The target was the HTH araC/xylS-type domain of YdiP, an uncharacterized transcriptional regulator from Escherichia coli; domains of this family typically bind DNA. The binder was an antibody Fv, with a heavy chain (HC) and a light chain (LC), each numbered sequentially from its own first residue. Every structure and every ranking below was computed, not measured, and any of them may be mistaken.

Target sequence: KDILFYLNNNYREKITLEQLSKKFRASVSYICHEFTKEYRISPINYVIQRRMTEAKWSLTNTELSQAEISWRVGYENVDHFAKLFLRHVGCSPSDYRRQ

Starting binder, HC then LC: VH: QVQLQQSDAELVKPGASVKISCKASGYKRKKWLFHWVKQKPEQGLEWIGYIQMKNGETKYNEKFKGKATLTADKSSSTAYMQLNSLTSEDSAVYFCKMGFRQYWGQGTTLTVSS VL: DIVMTQSQKFMSTSLGNRVSVTCKASQNIRRLVAWFQQKPGQSPKTLIYSGKERKSGVPDRFTGSGSGTDFTLTINNVQSEDLAEYFCQQGYYDFWTFGGGTKLEIK

Computed backbone of the complex, before any changes:
Amino acid sequence: KDILFYLNNNYREKITLEQLSKKFRASVSYICHEFTKEYRISPINYVIQRRMTEAKWSLTNTELSQAEISWRVGYENVDHFAKLFLRHVGCSPSDYRRQ
Amino acid sequence: QVQLQQSDAELVKPGASVKISCKASGYKRKKWLFHWVKQKPEQGLEWIGYIQMKNGETKYNEKFKGKATLTADKSSSTAYMQLNSLTSEDSAVYFCKMGFRQYWGQGTTLTVSS
Amino acid sequence: DIVMTQSQKFMSTSLGNRVSVTCKASQNIRRLVAWFQQKPGQSPKTLIYSGKERKSGVPDRFTGSGSGTDFTLTINNVQSEDLAEYFCQQGYYDFWTFGGGTKLEIK
């Protein structure tokens, strides 16, 4: 629960399992097992999903460019962001904005 | 070209309310956020909040909750800001602004004088 | 909240000189900073967005630089029409915060 709250408030920044292990004073294995057991998704994949949710909001509610949105949600490389968006959302950022 | 035209300057008494308008023309997407910004003469710019023209979704700076109410009329592409319970601290120029990189209204000067 | 700090409130220069206006963000905002020019009685005018992207119609003597927390607006070959107040803004979140402004004067 505390880990979920932390991820929801920090998803824009680099998050590693090592950082979580140190912050919550538990092994990487324990964190991954318990988080996945509880939420049915790994902590890192949860961060990706949360970033994509924010990207969807930005695409529909702002005139920000794809590059600006990628930076805003934690990706330096816009092409990488676009590939992740396609994989996780099922369409390109451009197509999503046109809906 | 996108233009934002704000309503005229207002001179009002303490305790009153005022409604400032911001009409957009020349834009084709109705999903843009209309932001409102306050500027006092010797102070910087302060973000008040935004309204989404299409669906009426709002977000407020905590400092302005209860003071400002944002509404919109998408048929006329006009955003409104109502300021309640006016005091001299509300005397300022108020700007509407569309988008991050973007279009500013010309400003509406509000003077609250006893 | 993200605080944008412009530590110099006033700067003086001579025509033709180069000046730099600085802005510091309280946290990493990547390149999501904008710079505005405001002359007395006028609304702000966008000069630079996304760190270094010059808005159409802005002279090339205005340049932006920086990423992360430290940002600079540089004005080369200062001209009389550049005498104004300059503000930075973060666009990292859907709420906005602005720097306190830097007034540029000729001495």
């Amino acid at each position: 629960k505390d880990i979920l709250f932390y991820l929801n408030n920090n998803y824009r920044e680099k998050i590693t399992l090592e950082q979580l292990s140190k912050k919550f004073r538990a092994s990487v294995s324990y964190i991954c097992h318990e988080f996945t057991k509880e939420y049915r998704i790994s902590p890192i994949n949860y961060v990706i999903q949360r970033r994509m949710t924010e990207a969807k909001w930005s695409l529909t509610n702002t005139e920000l460019s794809q590059a600006e949105i990628s930076w805003r949600v934690g990706y330096e490389n816009v092409d990488h962001f676009a590939k992740l968006f396609l994989r996780h959302v099922g369409c390109s950022p451009s197509d999503y904005r046109r809906q | 070209q996108v233009q934002l035209q704000q309503s005229d300057a207002e001179l009002v008494k303490p305790g009153a309310s005022v409604k400032i308008s911001c009409k957009a023309s020349g834009y084709k997407r109705k999903k843009w956020l209309f932001h409102w910004v306050k500027q006092k003469p010797e102070q910087g710019l302060e973000w008040i909040g935004y309204i989404q023209m299409k669906n009426g979704e709002t977000k407020y700076n905590e400092k302005f909750k209860g003071k400002a109410t944002l509404t919109a009329d998408k048929s006329s592409s006009t955003a409104y800001m109502q300021l309640n319970s006016l005091t001299s601290e509300d005397s300022a120029v108020y700007f509407c602004k569309m988008g991050f990189r973007q279009y500013w209204g010309q400003g509406t000067t509000l003077t609250v004088s006893s | 909240d993200i605080v944008m700090t412009q530590s110099q409130k006033f700067m003086s220069t001579s025509l033709g000189n180069r000046v730099s206006v600085t802005c510091k963000a309280s946290q990493n905002i990547r390149r999501l900073v904008a710079w505005f020019q405001q002359k007395p009685g006028q609304s702000p005018k966008t000069l630079i967005y996304s760190g270094k992207e010059r808005k159409s119609g802005v002279p090339d003597r205005f340049t932006g630089s920086g990423s992360g927390t430290d940002f600079t607006l540089t004005i080369n070959n200062v001209q009389s029409e550049d005498l104004a107040e300059y503000f930075c803004q973060q666009g990292y979140y859907d709420f906005w915060t602005f720097g306190g402004g830097t007034k540029l004067e000729i001495k």

In the starting design, both chains touched the target. On the HC side, Leu33 packed against target Asn61 and Tyr50 against target Trp57, while Gln52 hydrogen-bonded to Asn61. Phe100 lay on target Leu64, and the Arg101 side chain hydrogen-bonded to the backbone of target Glu63. On the LC side, Arg30 formed a salt bridge with target Glu13, hydrogen-bonded to the backbone of target Arg12 and packed on target Trp71. Arg31 and Leu32 also covered Trp71, with Leu32 reaching target Glu68 and Arg72. Ser50 hydrogen-bonded to Glu68. Tyr92 packed between Arg12 and Arg72, bonded to both through its own backbone, and hydrogen-bonded to Glu13. Tyr93 packed on Arg12, and Asp94 on Trp57.

The first candidate carried three LC substitutions: arginine 31 to glutamine, serine 50 to isoleucine and tyrosine 93 to tryptophan. It ranked worse than the starting design, which stayed the reference. Arg31 had packed on Trp71, Ser50 had hydrogen-bonded to Glu68, and Tyr93 had rested on Arg12. The model could not place the new side chains reliably. One likely contributor is isoleucine 50, whose side chain cannot hydrogen-bond to Glu68.

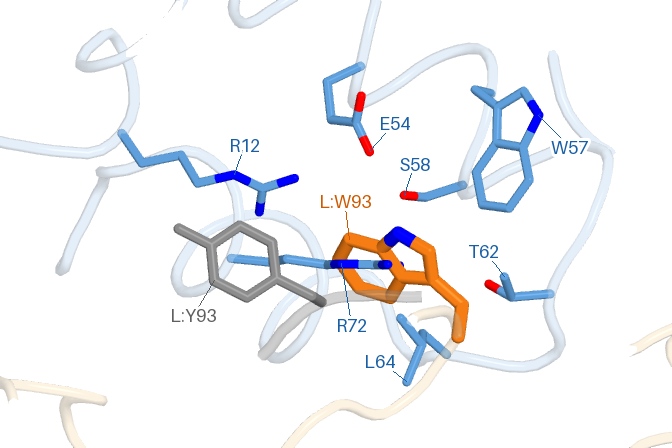
LC tyrosine 93 to tryptophan, laid onto the earlier design's pose near target Arg12, Trp57 and Arg72, with the old side chain gray, the new one orange and the target's residues blue. Only one of the repeated predictions is pictured each time, with dashes for its possible hydrogen bonds; the description keeps to bonds found in a majority of the models.

The next candidate combined HC tryptophan 32 to asparagine, HC lysine 54 to asparagine and LC tyrosine 93 to isoleucine. It ranked better than the starting design, so all three substitutions were carried forward. Neither HC position had a steady target contact before or after. Ile93 only grazed Arg12 and Arg72, where Tyr93 had packed on Arg12. Elsewhere, the HC Arg29 side chain gained a hydrogen bond to the backbone of target Thr62, and LC Asp94 gained a salt bridge with Arg72, though it also sat near the like charge of target Glu54. The new salt bridge may have helped, but which substitution brought it about is unknown.

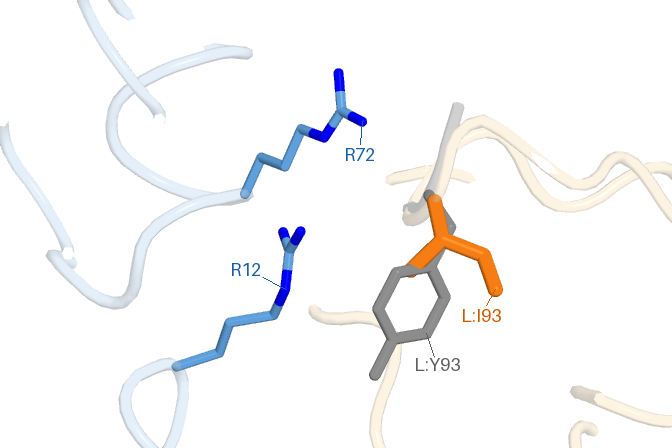
LC tyrosine 93 to isoleucine, beside target Arg12 and Arg72.

HC leucine 33 to arginine, HC tyrosine 50 to threonine and LC tyrosine 92 to phenylalanine were then tried together. Predicted binding was weaker than for the best design so far, and none of the three was kept. Leu33 and Tyr50 had both packed on Trp57, and Tyr92 had held Arg12, Arg72 and Glu13. No dependable placement emerged for the replacements. Arginine and threonine are probably poorer partners for the broad, greasy face of Trp57, although the trial cannot separate them from the LC substitution.

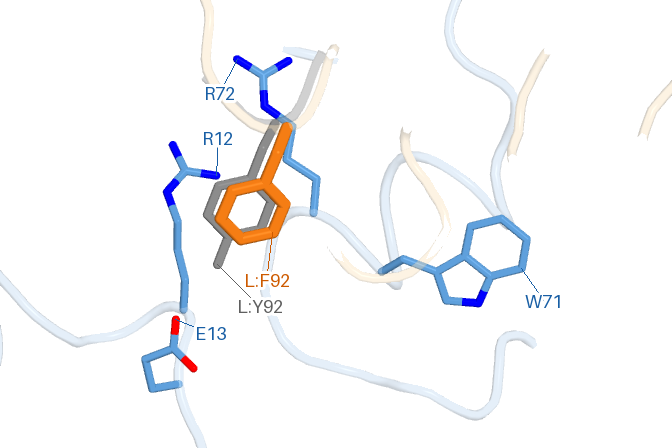
LC tyrosine 92 to phenylalanine, with target Arg12, Glu13, Trp71 and Arg72.

Another candidate brought HC phenylalanine 100 to tyrosine, LC asparagine 28 to arginine and LC tyrosine 92 to isoleucine. It ranked far worse than the best design so far and was dropped. Phe100 had packed on Leu64 and hydrogen-bonded to Glu63 through its backbone; Asn28 had made only slight contact with Glu13; Tyr92 had packed on Arg12 and Arg72. The modelled interface was no longer trustworthy. Isoleucine has no aromatic ring to lay against the two arginines, which may be part of the reason.

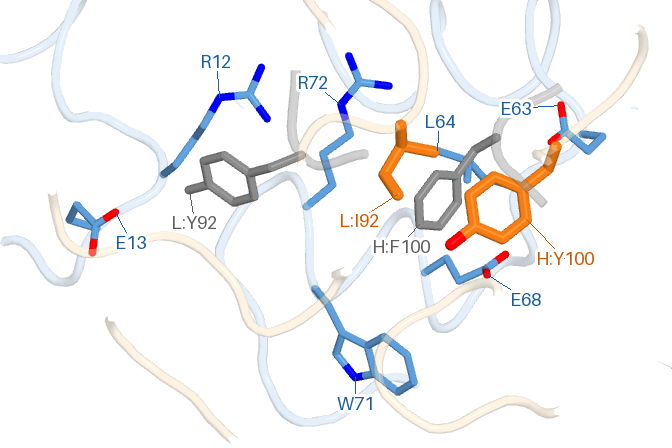
LC tyrosine 92 to isoleucine and HC phenylalanine 100 to tyrosine, laid onto the earlier design's pose, with target Arg12, Arg72, Glu63 and Leu64 among the residues drawn.

The candidate after that held HC lysine 31 to arginine, HC tyrosine 50 to valine and LC tyrosine 92 to arginine. It was predicted to bind far more weakly than the best design so far, which remained in place. Lys31 had only brushed target Thr60 and Asn61, whereas Tyr50 had packed on Trp57 and Tyr92 had sat between Arg12 and Arg72. The new contacts could not be resolved with confidence. An arginine at LC 92 would put a third positive charge beside two others, a plausible source of repulsion.

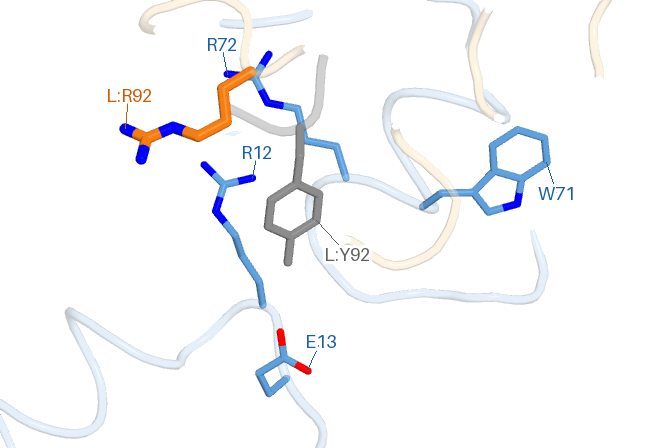
LC tyrosine 92 to arginine, laid onto the earlier design's pose, with target Arg12, Glu13, Trp71 and Arg72.

HC lysine 31 to threonine, HC arginine 101 to lysine and LC serine 50 to arginine made up the following candidate. Against the best design so far it ranked far worse, and nothing was carried forward. Arg101 had hydrogen-bonded through its side chain to the Glu63 backbone and formed a salt bridge with Glu68; Ser50 had hydrogen-bonded to and packed on Glu68. The variant's own contacts were too uncertain to read. Charge alone does not explain this result, since lysine 101 and arginine 50 are both positive near an acidic residue. The much greater bulk of arginine at position 50 may matter more.

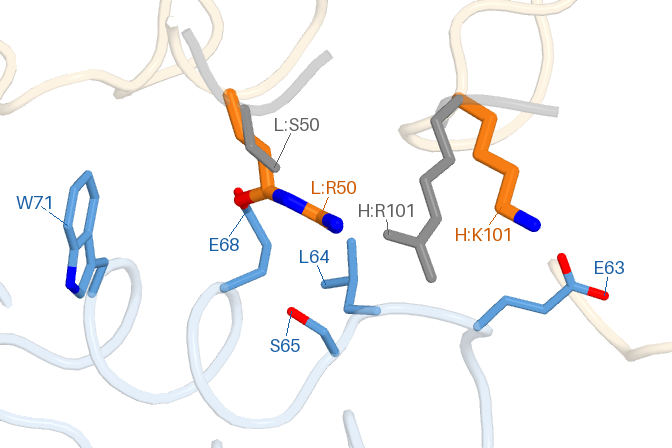
LC serine 50 to arginine and HC arginine 101 to lysine, with target Glu63, Leu64, Ser65, Glu68 and Trp71.

Next came HC arginine 29 to tyrosine, HC phenylalanine 100 to aspartate and, once more, LC tyrosine 92 to isoleucine. Predicted binding was far weaker, and the best design so far stood. The Arg29 side chain had hydrogen-bonded to the Thr62 backbone while lying near the like charge of target Arg97. Phe100 had packed on Leu64 and used its backbone to bond Glu63. The candidate gave no clear picture of what replaced these contacts. Aspartate 100 would bring a negative charge close to Glu63, which probably did not help.

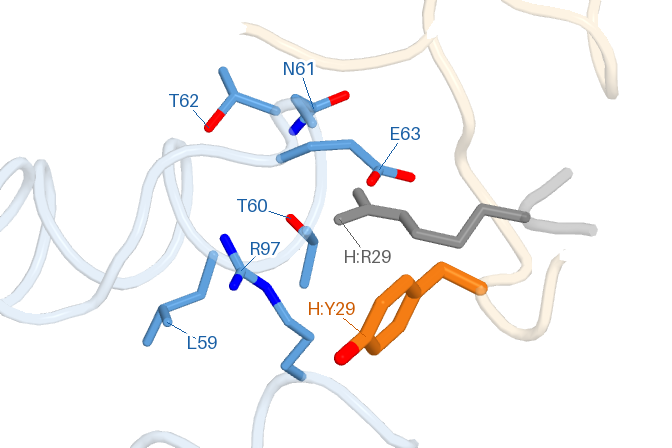
HC arginine 29 to tyrosine, with target Thr60, Asn61, Thr62, Glu63 and Arg97 among the residues drawn.

HC arginine 29 to aspartate was then joined by LC leucine 32 to valine and LC serine 50 to phenylalanine. The candidate ranked far worse than the best design so far, so all three were left behind. Arg29 had reached the Thr62 backbone, Leu32 had covered Glu68, Trp71 and Arg72, and Ser50 had hydrogen-bonded to Glu68. Here too the model settled on no reliable arrangement. Phenylalanine is far larger than serine and its side chain cannot hydrogen-bond, so it was probably a poor fit beside Glu68.

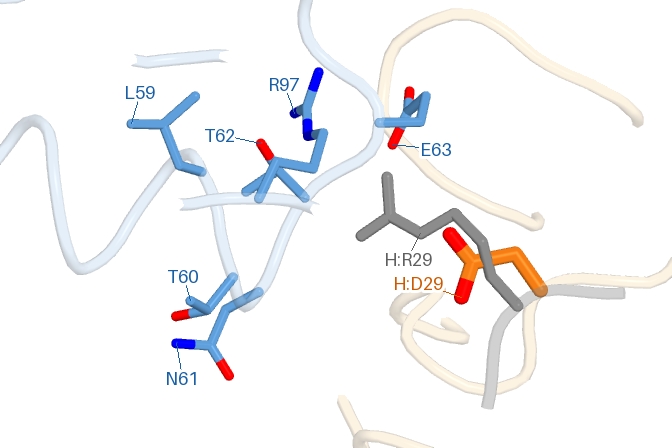
HC arginine 29 to aspartate, laid onto the earlier design's pose, with target Thr60, Asn61, Thr62, Glu63 and Arg97 among the residues drawn.

Three neighboring LC substitutions followed: tyrosine 92 to phenylalanine, isoleucine 93 to leucine and phenylalanine 95 to histidine. This candidate ranked better than the best design so far and took its place with all three aboard. Phe92 gave up the hydrogen bond to Glu13 and the backbone bond to Arg12, yet kept its packing on Arg12 and Arg72 and its backbone bond to Arg72. Leu93 now packed on Arg12, which Ile93 had only skimmed. Position 95 had no steady contact either way, and HC Arg101 gained packing on Glu63. The ring at position 92 appears to matter more than its hydroxyl. Phenylalanine 92 had also been part of an earlier, weaker candidate, so its two HC companions there become the likelier culprits.

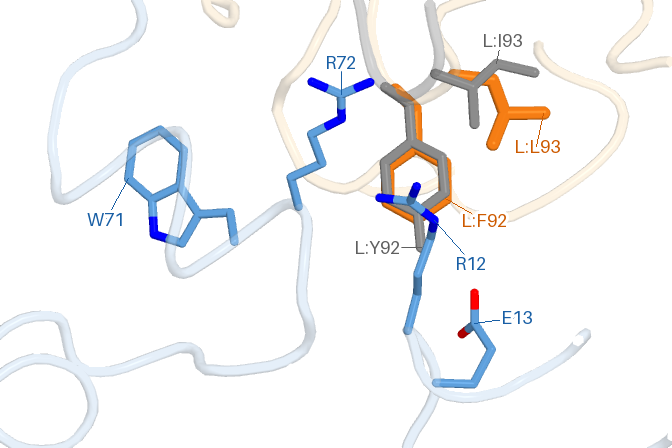
LC tyrosine 92 to phenylalanine and isoleucine 93 to leucine, with target Arg12, Glu13, Trp71 and Arg72.

On this new reference, HC lysine 30 to glutamate, HC glutamine 52 to asparagine and HC phenylalanine 100 to asparagine were tested. Predicted binding was far weaker, and the substitutions were not kept. Lys30 had touched nothing steadily, Gln52 had hydrogen-bonded to Asn61, and Phe100 now held Glu63 through its backbone alone. No firm placement was found for the new residues. The earlier contacts do not explain so large a drop.

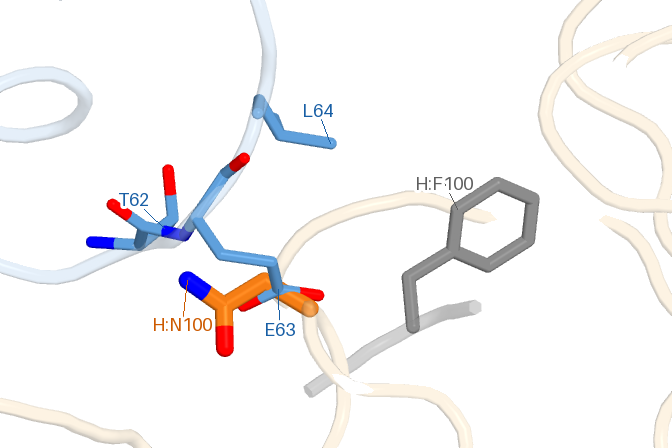
HC phenylalanine 100 to asparagine, laid onto the earlier design's pose, with target Thr62, Glu63 and Leu64.

HC tyrosine 50 to phenylalanine, LC asparagine 28 to phenylalanine and LC arginine 30 to lysine formed another candidate. It ranked far worse than the best design so far and was set aside. Tyr50 had packed on Trp57, Asn28 had lightly touched Glu13, and Arg30 had combined its salt bridge to Glu13 with a hydrogen bond to the Arg12 backbone and packing on Trp71. The new interface could not be modelled with confidence. Lysine keeps the charge of arginine but has fewer groups for hydrogen bonding, so it may not fill all of Arg30's roles.

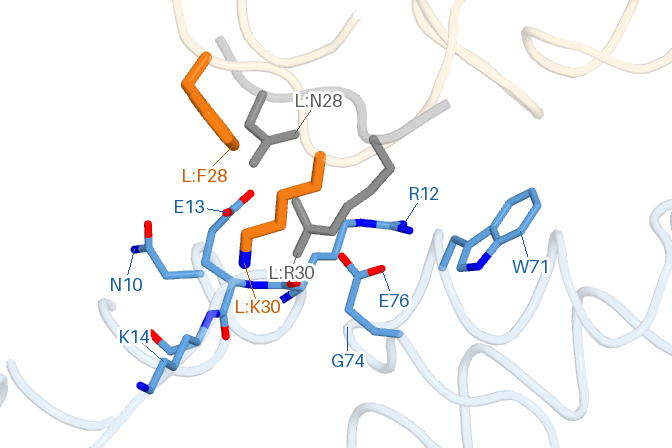
LC arginine 30 to lysine and asparagine 28 to phenylalanine, laid onto the earlier design's pose, with target Arg12, Glu13 and Trp71 among the residues drawn.

A further candidate had HC arginine 29 to serine, HC glycine 99 to tyrosine and LC tyrosine 49 to arginine. It ranked worse than the best design so far, which was retained. Ser29 made no steady contact, whereas the Arg29 side chain had hydrogen-bonded to the backbones of Thr60 and Thr62 and packed on Thr62 and Glu63. Tyr99 did pack on Leu64, HC Phe100 gained packing on Glu63, and Arg49 formed a salt bridge with Glu68. However, HC Arg101 lost its own salt bridge to Glu68, LC Asp94 left Trp57, and LC Glu53 came near the like charge of Glu68. One salt bridge may simply have been traded for another.

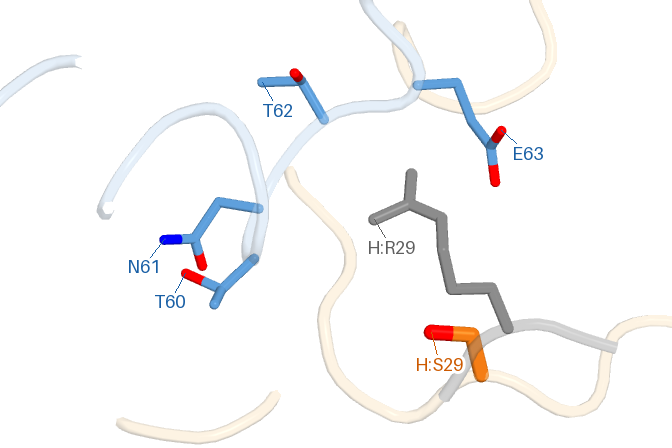
HC arginine 29 to serine, with target Thr60, Asn61, Thr62 and Glu63.

The next three substitutions were all in HC: tyrosine 50 to tryptophan, glutamate 57 to lysine and phenylalanine 100 to leucine. The candidate was predicted to bind far more weakly and was not adopted. Trp50 still packed on Trp57, and Lys57 touched that residue as lightly as Glu57 had, but Leu100 lost the backbone bond to Glu63. HC Lys31 gained a side-chain hydrogen bond to the Thr60 backbone, HC Gln52 packed on Asn61, and LC Gln27 hydrogen-bonded to Glu13. Against that, HC Leu33 left Asn61, HC Arg101 stopped packing on Glu63, and LC Arg30 lost its salt bridge to Glu13. That lost charge pairing may have contributed, though the contacts do not fully account for the size of the decline.

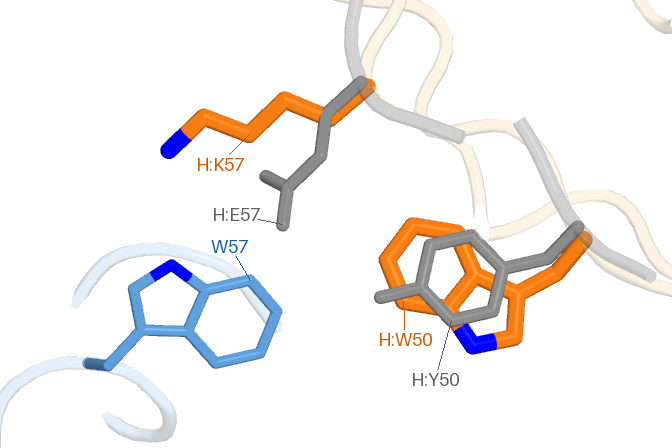
HC tyrosine 50 to tryptophan and glutamate 57 to lysine beside target Trp57, with the old binder laid onto the new pose.

LC arginine 31 to asparagine, serine 50 to aspartate and leucine 93 to asparagine were tried together next. This candidate ranked far worse than the best design so far, and none of its substitutions moved on. Arg31 had packed on Trp71, Ser50 had hydrogen-bonded to Glu68, and Leu93 had packed on Arg12. What the new side chains did remained unclear. Aspartate 50 would face Glu68 with a like charge, a probable penalty.

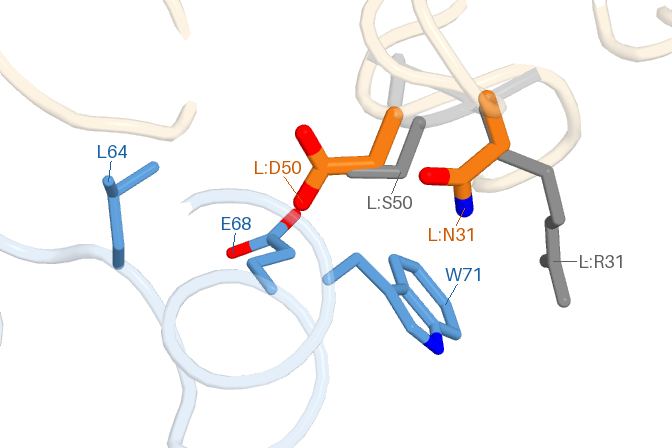
LC serine 50 to aspartate and arginine 31 to asparagine, laid onto the earlier design's pose, with target Leu64, Glu68 and Trp71.

HC glutamine 52 to asparagine and HC phenylalanine 100 to asparagine then returned, this time with LC glycine 91 to tyrosine. The candidate ranked far better than the best design so far and replaced it, with all three substitutions carried forward. Asn52 kept the hydrogen bond to Asn61, and Asn100 kept the backbone bond to Glu63. Gly91 had barely met Arg72; Tyr91 packed on Leu64, hydrogen-bonded to Glu68 and bonded to Arg72 through its backbone. The LC Arg30 side chain also gained a hydrogen bond to the Trp71 backbone, while HC Arg29 lost its bond to Thr62 and LC Ser50 its packing on Glu68. Tyrosine can both pack and hydrogen-bond, which may explain much of the gain. The same two asparagines had fared badly alongside glutamate 30, so either that glutamate did the harm or tyrosine 91 made up for them.

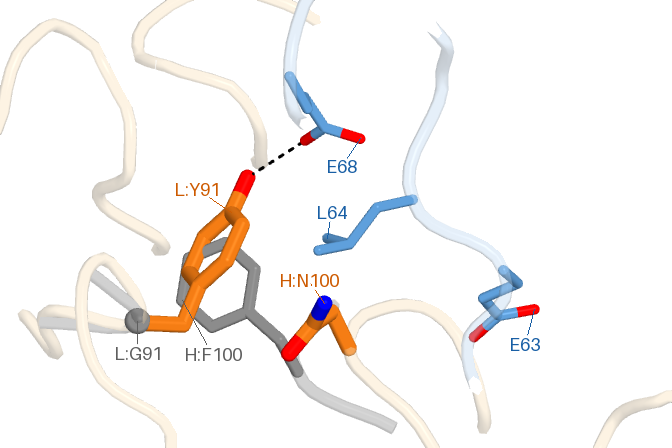
LC glycine 91 to tyrosine and HC phenylalanine 100 to asparagine, with target Glu63, Leu64 and Glu68.

LC leucine 32 to alanine, serine 50 to tyrosine and leucine 93 to glutamate were placed on that design. Predicted binding was far weaker, and the reference did not change. Leu32 had packed on Glu68, Trp71 and Arg72, Ser50 had hydrogen-bonded to Glu68, and Leu93 had packed on Arg12. The model offered no trustworthy view of the altered contacts. Alanine is much smaller than leucine and would probably leave part of the Trp71 surface uncovered.

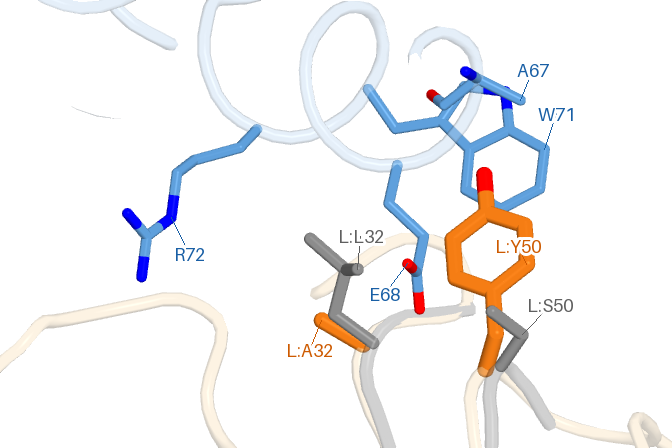
LC serine 50 to tyrosine and leucine 32 to alanine, laid onto the earlier design's pose, with target Ala67, Glu68, Trp71 and Arg72.

The best design overall was therefore the one that introduced LC Tyr91 with HC Asn52 and Asn100. It ranked far better than the starting design, and its modelled interface was a confident one. It also carried HC Asn32 and Asn54, and LC Phe92, Leu93 and His95.

Final binder, HC then LC: VH: QVQLQQSDAELVKPGASVKISCKASGYKRKKNLFHWVKQKPEQGLEWIGYINMNNGETKYNEKFKGKATLTADKSSSTAYMQLNSLTSEDSAVYFCKMGNRQYWGQGTTLTVSS VL: DIVMTQSQKFMSTSLGNRVSVTCKASQNIRRLVAWFQQKPGQSPKTLIYSGKERKSGVPDRFTGSGSGTDFTLTINNVQSEDLAEYFCQQYFLDHWTFGGGTKLEIK

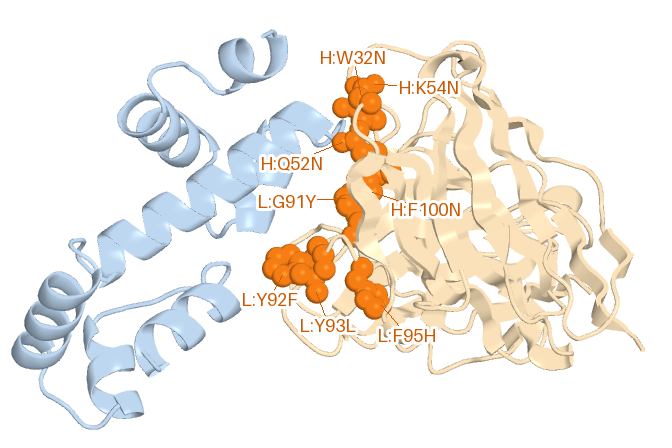
The whole final complex, with the target pale blue, the binder pale orange and the side chains that differ from the start shown as orange spheres.

What did this target want from a binder? Its site mixed exposed tryptophans with charged residues, and the predictions favored a binder that served both. On the HC side, they favored Leu33 and Tyr50 against Trp57. Every replacement tried at either position lost, even phenylalanine and tryptophan at 50, though always in company. Position 52 called for a side chain able to hydrogen-bond to Asn61, and asparagine served. Position 100 worked mainly through its backbone bond to Glu63: asparagine was accepted there, while tyrosine, aspartate and leucine appeared only in losing sets. Arg101 paired with Glu63 and Glu68, and its one replacement, lysine, was in a losing set.

On the LC side, the predictions favored arginine at 30, to pair with Glu13 and cover Trp71, and leucine at 32, to cover Trp71. Position 50 seemed to want a small, polar residue beside Glu68: isoleucine, arginine, phenylalanine, aspartate and tyrosine all sat in losing sets, and all are larger than serine. Tyrosine at 91 looked valuable for reaching Leu64 and Glu68 together. Position 92 favored an aromatic ring between Arg12 and Arg72, where isoleucine and arginine fared badly. Position 93 accepted isoleucine and then leucine, but tryptophan, asparagine and glutamate came only with losses. Asp94 was worth keeping for its salt bridge with Arg72.

The predictions advised against bulk or negative charge at LC 50, added positive charge between Arg12 and Arg72, and negative charge beside Glu63. HC Arg29 is less certain: three replacements lost, yet the best design no longer used its bond to Thr62. Because substitutions always came in threes, these lessons are best treated as leads to test one at a time.